User: The target is a glutaredoxin from Pseudomonadota, possibly one domain of the full protein.

Target sequence: MDKVEVYTKPWCGFCSMVKRLLNSKNINFTEIDIGRNPELKQIMIERSNRHTFPQVFFNGKHIGDCMELYDLDRKGLFDKLFKE

Starting binder, a 93-residue minibinder: SSEEKKAFKLLAEIQKLLDDYADEVQEVADEAARGGDRDDVMEKVEKLIDKADDVRKEIEKKIKKLSPDLRKLAKKDMKEMLNWADDTIKEIQ

Computed backbone of the complex, before any changes:
Amino acid sequence: MDKVEVYTKPWCGFCSMVKRLLNSKNINFTEIDIGRNPELKQIMIERSNRHTFPQVFFNGKHIGDCMELYDLDRKGLFDKLFKE
Amino acid sequence: SSEEKKAFKLLAEIQKLLDDYADEVQEVADEAARGGDRDDVMEKVEKLIDKADDVRKEIEKKIKKLSPDLRKLAKKDMKEMLNWADDTIKEIQ
Repeated sequence: MDKVEVYTKPWCGFCSMVKRLLNSKNINFTEIDIGRNPELKQIMIERSNRHTFPQVFFNGKHIGDCMELYDLDRKGLFDKLFKE
Repeated sequence: SSEEKKAFKLLAEIQKLLDDYADEVQEVADEAARGGDRDDVMEKVEKLIDKADDVRKEIEKKIKKLSPDLRKLAKKDMKEMLNWADDTIKEIQ
């Protein structure tokens, strides 16, 4: 079973937007809400090399943030991320 | 699209305002938890309290430029952040 993970934080508009995009594609995902926990944030940074939210992973591989995924969707390339 | 780019720009500006203020509140709370000088901590708390209304007004100004759907989302985020900030400040005091 393929696994999609989304790292989020409280009060995050882009986090809500990426979840909306995934839901619109009927993609189930696990939300990892780090809250204000610096240890959980550090795990996200180590896995993505990014300091911003959200960050999305497919089967353990970092696939992008909100703007990157929306850009791929606009270009018709979104589904390609989930077929490997 | 031009409208999508404008929406993302506004969301990024709102997110920065939310994050900056929340990070300031958290930093003062962390200083207090580490046993920081009480007078210094309370001076910073007073500044956070004074700043809260200006932060809210600035965020609201940008929210008004969003579509109704995104406006509802951003208002909820702002209210939750400001409630958290208020609670956090009270715990420092």

What is the binding site like?

Advisor: The target's helices contribute G13, F14, S16, M17, R20, M67, Y70 and R74, and its loops add K9, W11, C12 and R36. The site thus mixes aromatic and methionine side chains with positive charges, and the binder meets it with helices 1 and 3. All structures and binding outcomes here are computed predictions, and none has been measured.

User: What happens with D77N, in the binder's helix 3?

Advisor: Computed binding stays about the same. Aspartate rests against target W11, and the similarly shaped asparagine does too, which suggests that this contact needs no negative charge. The starting binder remains the working design.

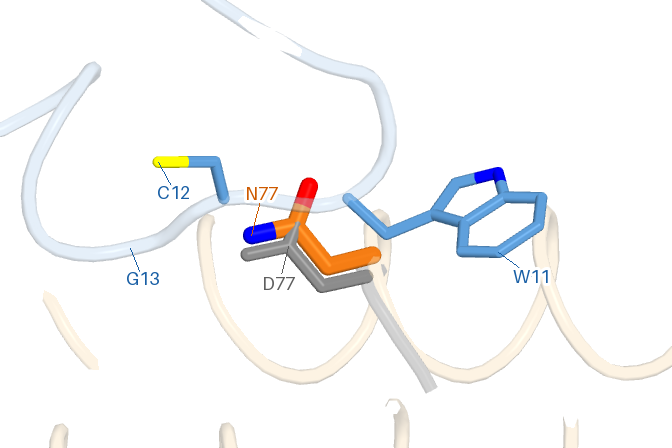
D77N near target W11, C12 and G13, with the old side chain gray, the new one orange and target residues blue. The close-ups each come from a single predicted structure, whose polar contacts are dashed; a bond that most other predictions lack is treated as absent in the text.

User: What about S1D, at the binder's N-terminus?

Advisor: The predicted effect is neutral, so the substitution is left out. Serine only grazes target R74 from this loop position. Aspartate could in principle pair with the arginine, but it comes no closer to a firm contact.

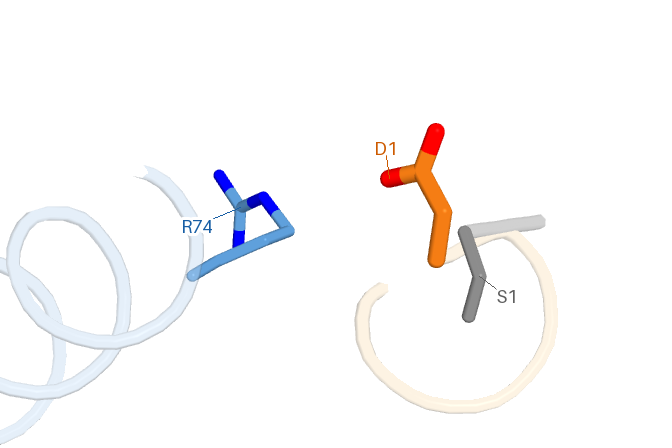
S1D shown with target R74.

User: How does D23H in helix 1 fare?

Advisor: The modelled interaction is about as strong as before, and D23 stays. The aspartate forms a salt bridge with target R36, whereas histidine has no lasting contact with the target. That bridge appears dispensable on its own.

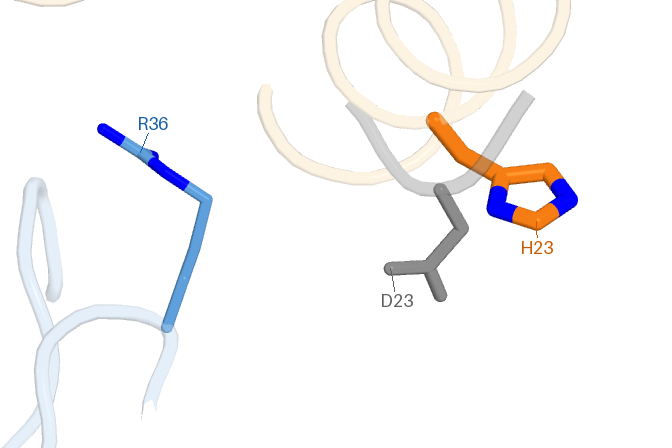
Binder substitution D23H and target R36.

User: And E80R, a charge reversal in helix 3?

Advisor: This mutant is expected to bind much like the working design and is set aside. Both glutamate and arginine merely brush target W11, so the charge probably has little to act on.

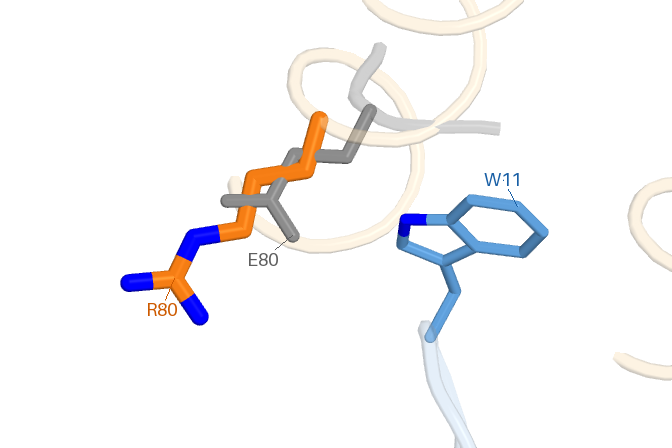
E80R beside target W11.

User: What does W84T do, further along that helix?

Advisor: It leaves computed binding roughly level. Tryptophan lies against target W11 and R36, while the much smaller threonine keeps only W11. Elsewhere, binder F8 picks up target C66 and binder L18 picks up target W11, which may offset the loss. The working design retains W84.

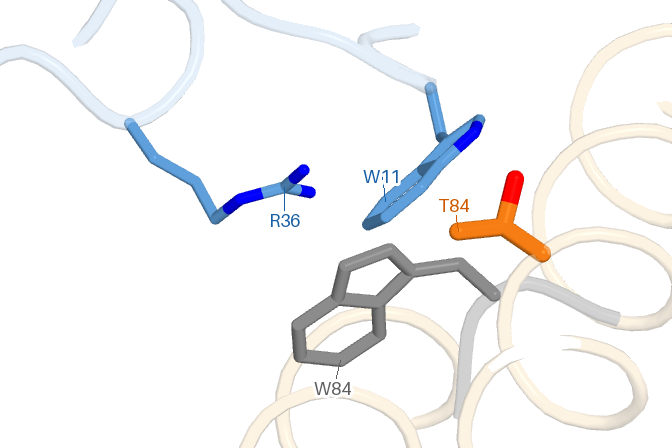
W84T with target W11 and R36.

User: How about L70Q, also in helix 3?

Advisor: No real change in binding is predicted, and leucine stays. It sits against target M17, a natural hydrophobic partner, which the polar glutamine hardly reaches. Binder F8 gains contact with that methionine in this mutant, perhaps compensating.

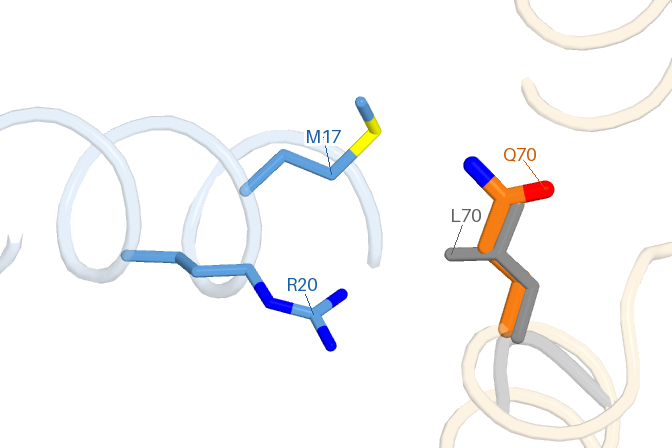
L70Q near target M17 and R20.

User: What comes of A12Y in helix 1?

Advisor: The predicted effect is negligible. Alanine and tyrosine both lean on target F14, so there seems to be room for a ring but no evident reward for it. A12 is kept.

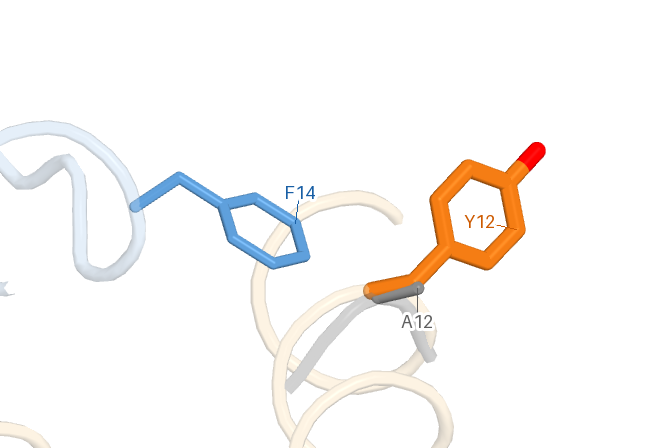
A12Y alongside target F14.

User: And L11M, one position earlier?

Advisor: Computed binding goes up. Leucine contacts target F14, and methionine reaches both F14 and G13. Its unbranched, flexible side chain may fit better over the glycine, where the target's backbone is exposed.

Other binder residues also gain contacts: F8 with target M17, L73 with target R20, and D77 through a hydrogen bond to the backbone of target G13. The L11M mutant becomes the working design.

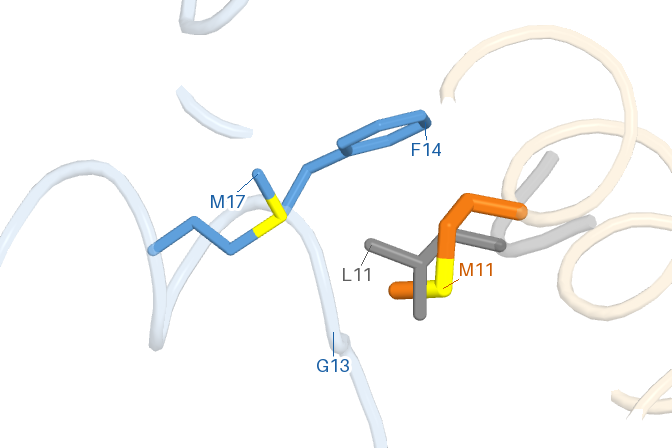
L11M with target G13, F14 and M17.

User: What does D30N in helix 1 do on that background?

Advisor: The modelled interaction holds steady, and the substitution is dropped. Neither aspartate nor asparagine has a persistent contact with the target, consistent with the charge mattering little here.

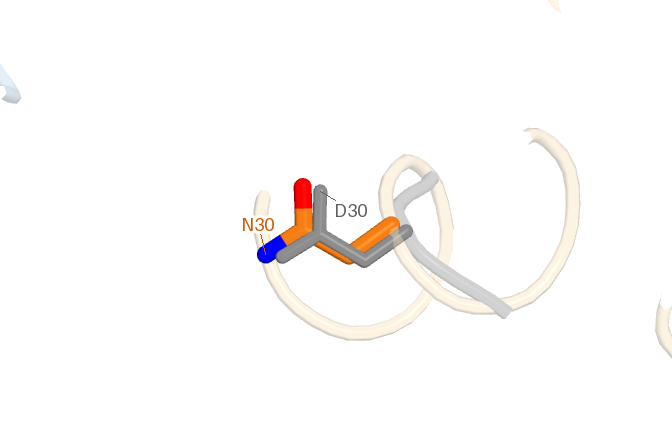
D30N, with no target residue close enough to be drawn.

User: What is the result of A74H in helix 3?

Advisor: It is predicted to boost binding, so it joins L11M in the working design. Alanine makes no stable target contact, and the larger histidine just skims target G13.

Meanwhile, the contacts that binder F8, L73 and D77 gained with L11M disappear. The contacts therefore do not explain this improvement, and those earlier gains look nonessential.

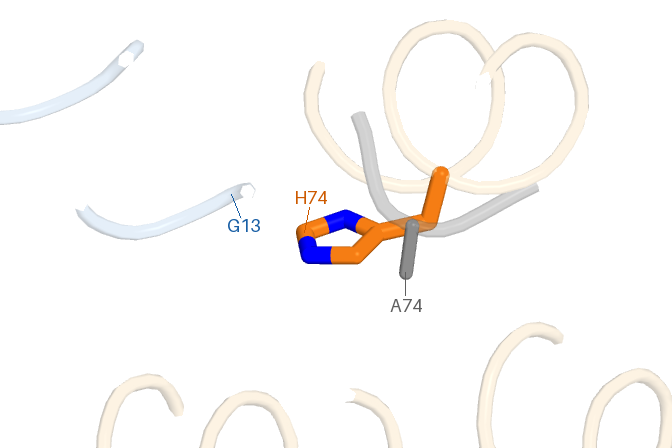
A74H next to target G13.

User: How does D69Y in helix 3 compare?

Advisor: It is expected to be neither a stronger nor a weaker binder. Aspartate makes a salt bridge with target R20, while tyrosine lies against the same arginine. Aromatic rings often associate well with arginine, so one interaction may stand in for the other. D69 remains.

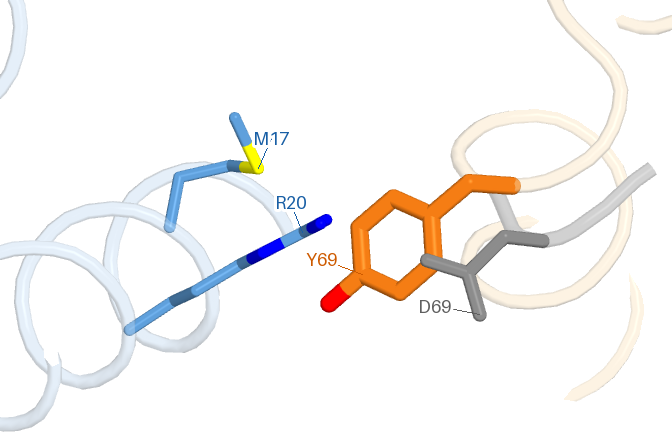
D69Y with target M17 and R20.

User: What about L70Q now that the binder carries M11 and H74?

Advisor: Here the predicted effect is negative, and leucine is retained. Its contact with target M17 vanishes, as glutamine finds no steady partner. Binder F8 also loses target Y70, binder M11 loses target G13, and binder D69 loses its salt bridge to target R20. Binder L73 now meets target G13 and binder D77 hydrogen-bonds to that glycine's backbone, apparently without making up the difference.

The same substitution is neutral in the starting binder, where F8 gains target M17. No such gain appears here, which may be why the background matters.

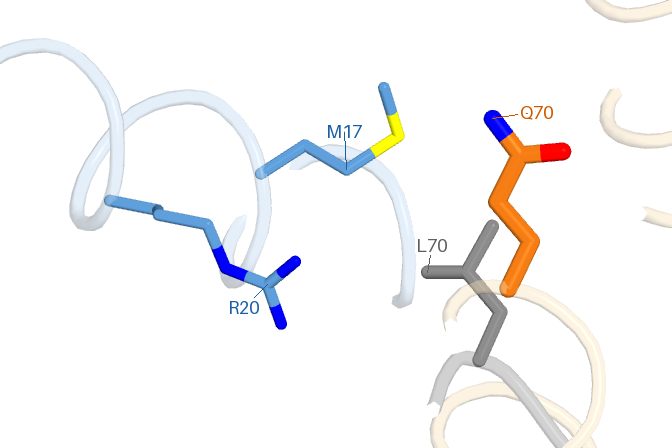
L70Q in the binder carrying M11 and H74, with target M17 and R20.

User: And D40E, in helix 2?

Advisor: Computed binding is essentially unchanged, so it is not adopted. The substitution lengthens an acidic side chain on a helix outside the interface, and neither version engages the target.

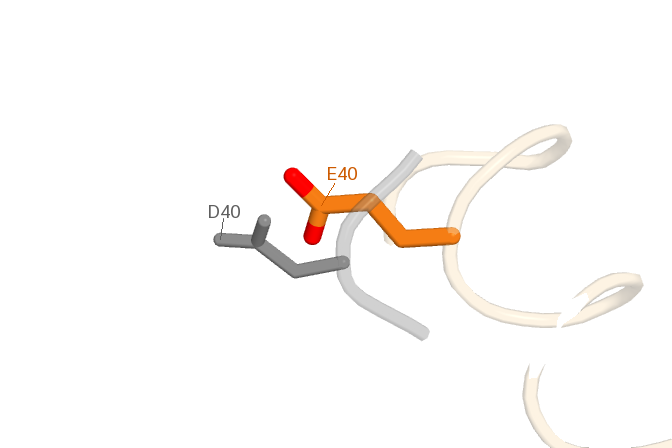
D40E, with no target residue near enough to show.

User: What happens with F8G in helix 1?

Advisor: The modelled interaction gets weaker. In the working design, phenylalanine nestles against target F14, M67 and Y70, a hydrophobic cluster well suited to an aromatic ring. Glycine leaves only a faint touch on F14. Lost packing is the likely cause, though glycine also tends to destabilize helices. F8 stays.

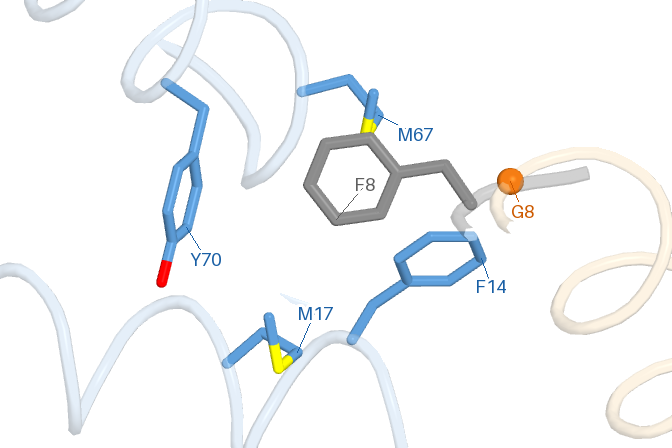
F8G with target F14, M17, M67 and Y70.

User: How does N83A in helix 3 turn out?

Advisor: Predicted binding barely moves, and the working design is unaltered. Alanine generally suits a helix better than asparagine, but neither holds a contact with the target from this position.

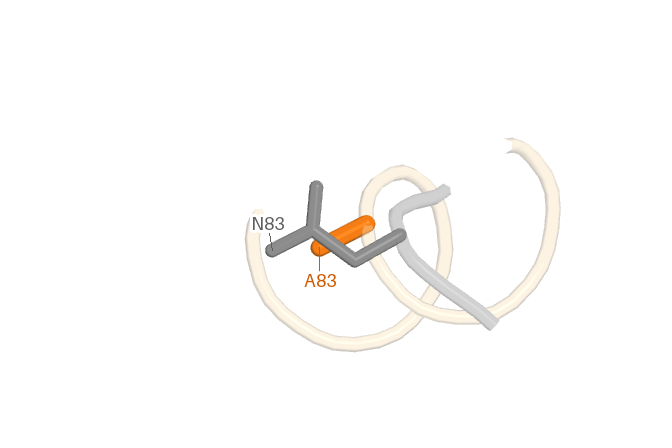
N83A, with no target residue within drawing range.

User: What about L70A?

Advisor: This mutant is expected to be a weaker binder and is not carried forward. Alanine is nonpolar but seems too short to replace leucine against target M17. As with glutamine on this background, binder M11 loses target G13 and binder D69 loses its bridge to target R20, while binder L73 and D77 gain contacts with G13. The shared pattern suggests that L70 helps seat the M11 and H74 design on the target.

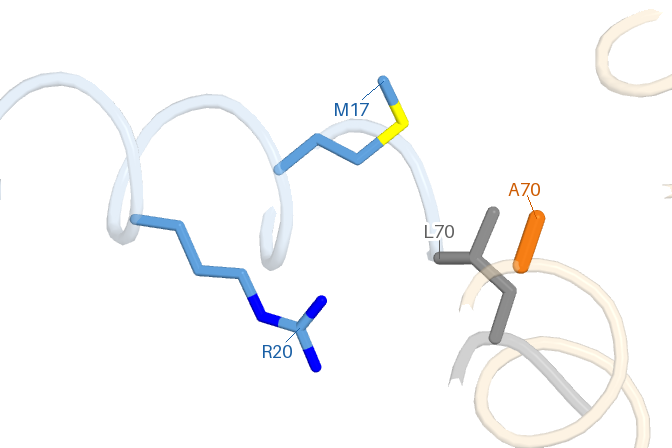
L70A near target M17 and R20.

User: And M11I in helix 1?

Advisor: Computed binding goes down, so methionine stays. In the working design it spans target G13, F14 and M17, whereas isoleucine keeps F14 and M17 but misses G13. Binder F8 gains target M17, and binder W84 loses target R36.

Both leucine and isoleucine are branched, lack the G13 contact and are predicted to bind less well than methionine. Shape therefore seems to matter beyond hydrophobicity alone.

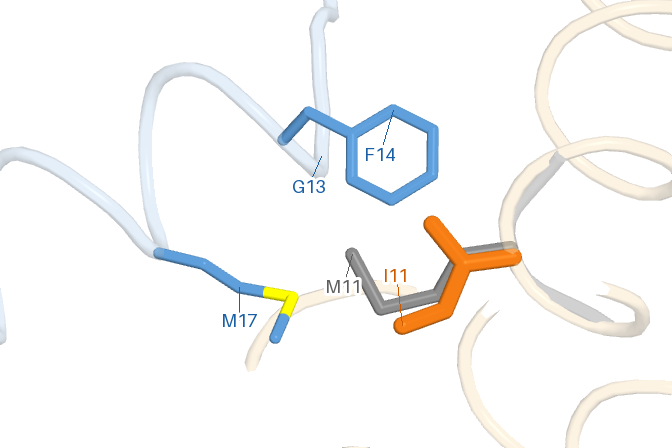
M11I with target G13, F14 and M17.

User: Which design comes out best overall?

Advisor: The one carrying L11M and A74H. It is expected to be a stronger binder than the starting design, and its interface is predicted with confidence.

Final sequence: SSEEKKAFKLMAEIQKLLDDYADEVQEVADEAARGGDRDDVMEKVEKLIDKADDVRKEIEKKIKKLSPDLRKLHKKDMKEMLNWADDTIKEIQ

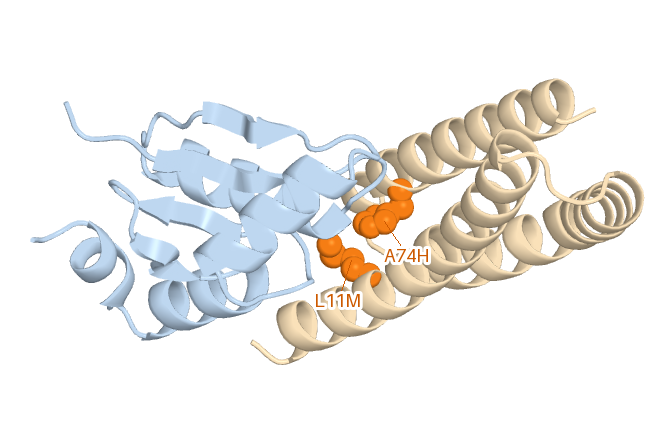
The whole final complex, with the target pale blue, the binder pale orange and the L11M and A74H side chains as orange spheres.

User: So what does this target want from a binder?

Advisor: The predictions favor well-fitted hydrophobic side chains around target F14 and M17. On the binder, that means a large ring like F8 against target F14, M67 and Y70, a flexible M11 across target G13, F14 and M17, and L70 against target M17. They also favor histidine over alanine at binder position 74, for reasons that remain unclear.

Target W11 is covered by binder A22, D77, M81 and W84, with asparagine tolerated at 77 and threonine at 84. Binder Q15 hydrogen-bonds to the backbone of target W11 and G13, and binder Q26 to target R36, though neither glutamine is varied here.

Binder E4, D19, D23 and D69 pair with target R74, K9, R36 and R20, respectively. The bridges from D23 and D69 each appear replaceable, and the others are untested.

In this design, the predictions argue against glycine at binder position 8, branched leucine or isoleucine at 11, and short alanine or polar glutamine at 70. The substitutions tried at binder positions 1, 30, 40, 80 and 83, which make little or no target contact, offer no predicted benefit.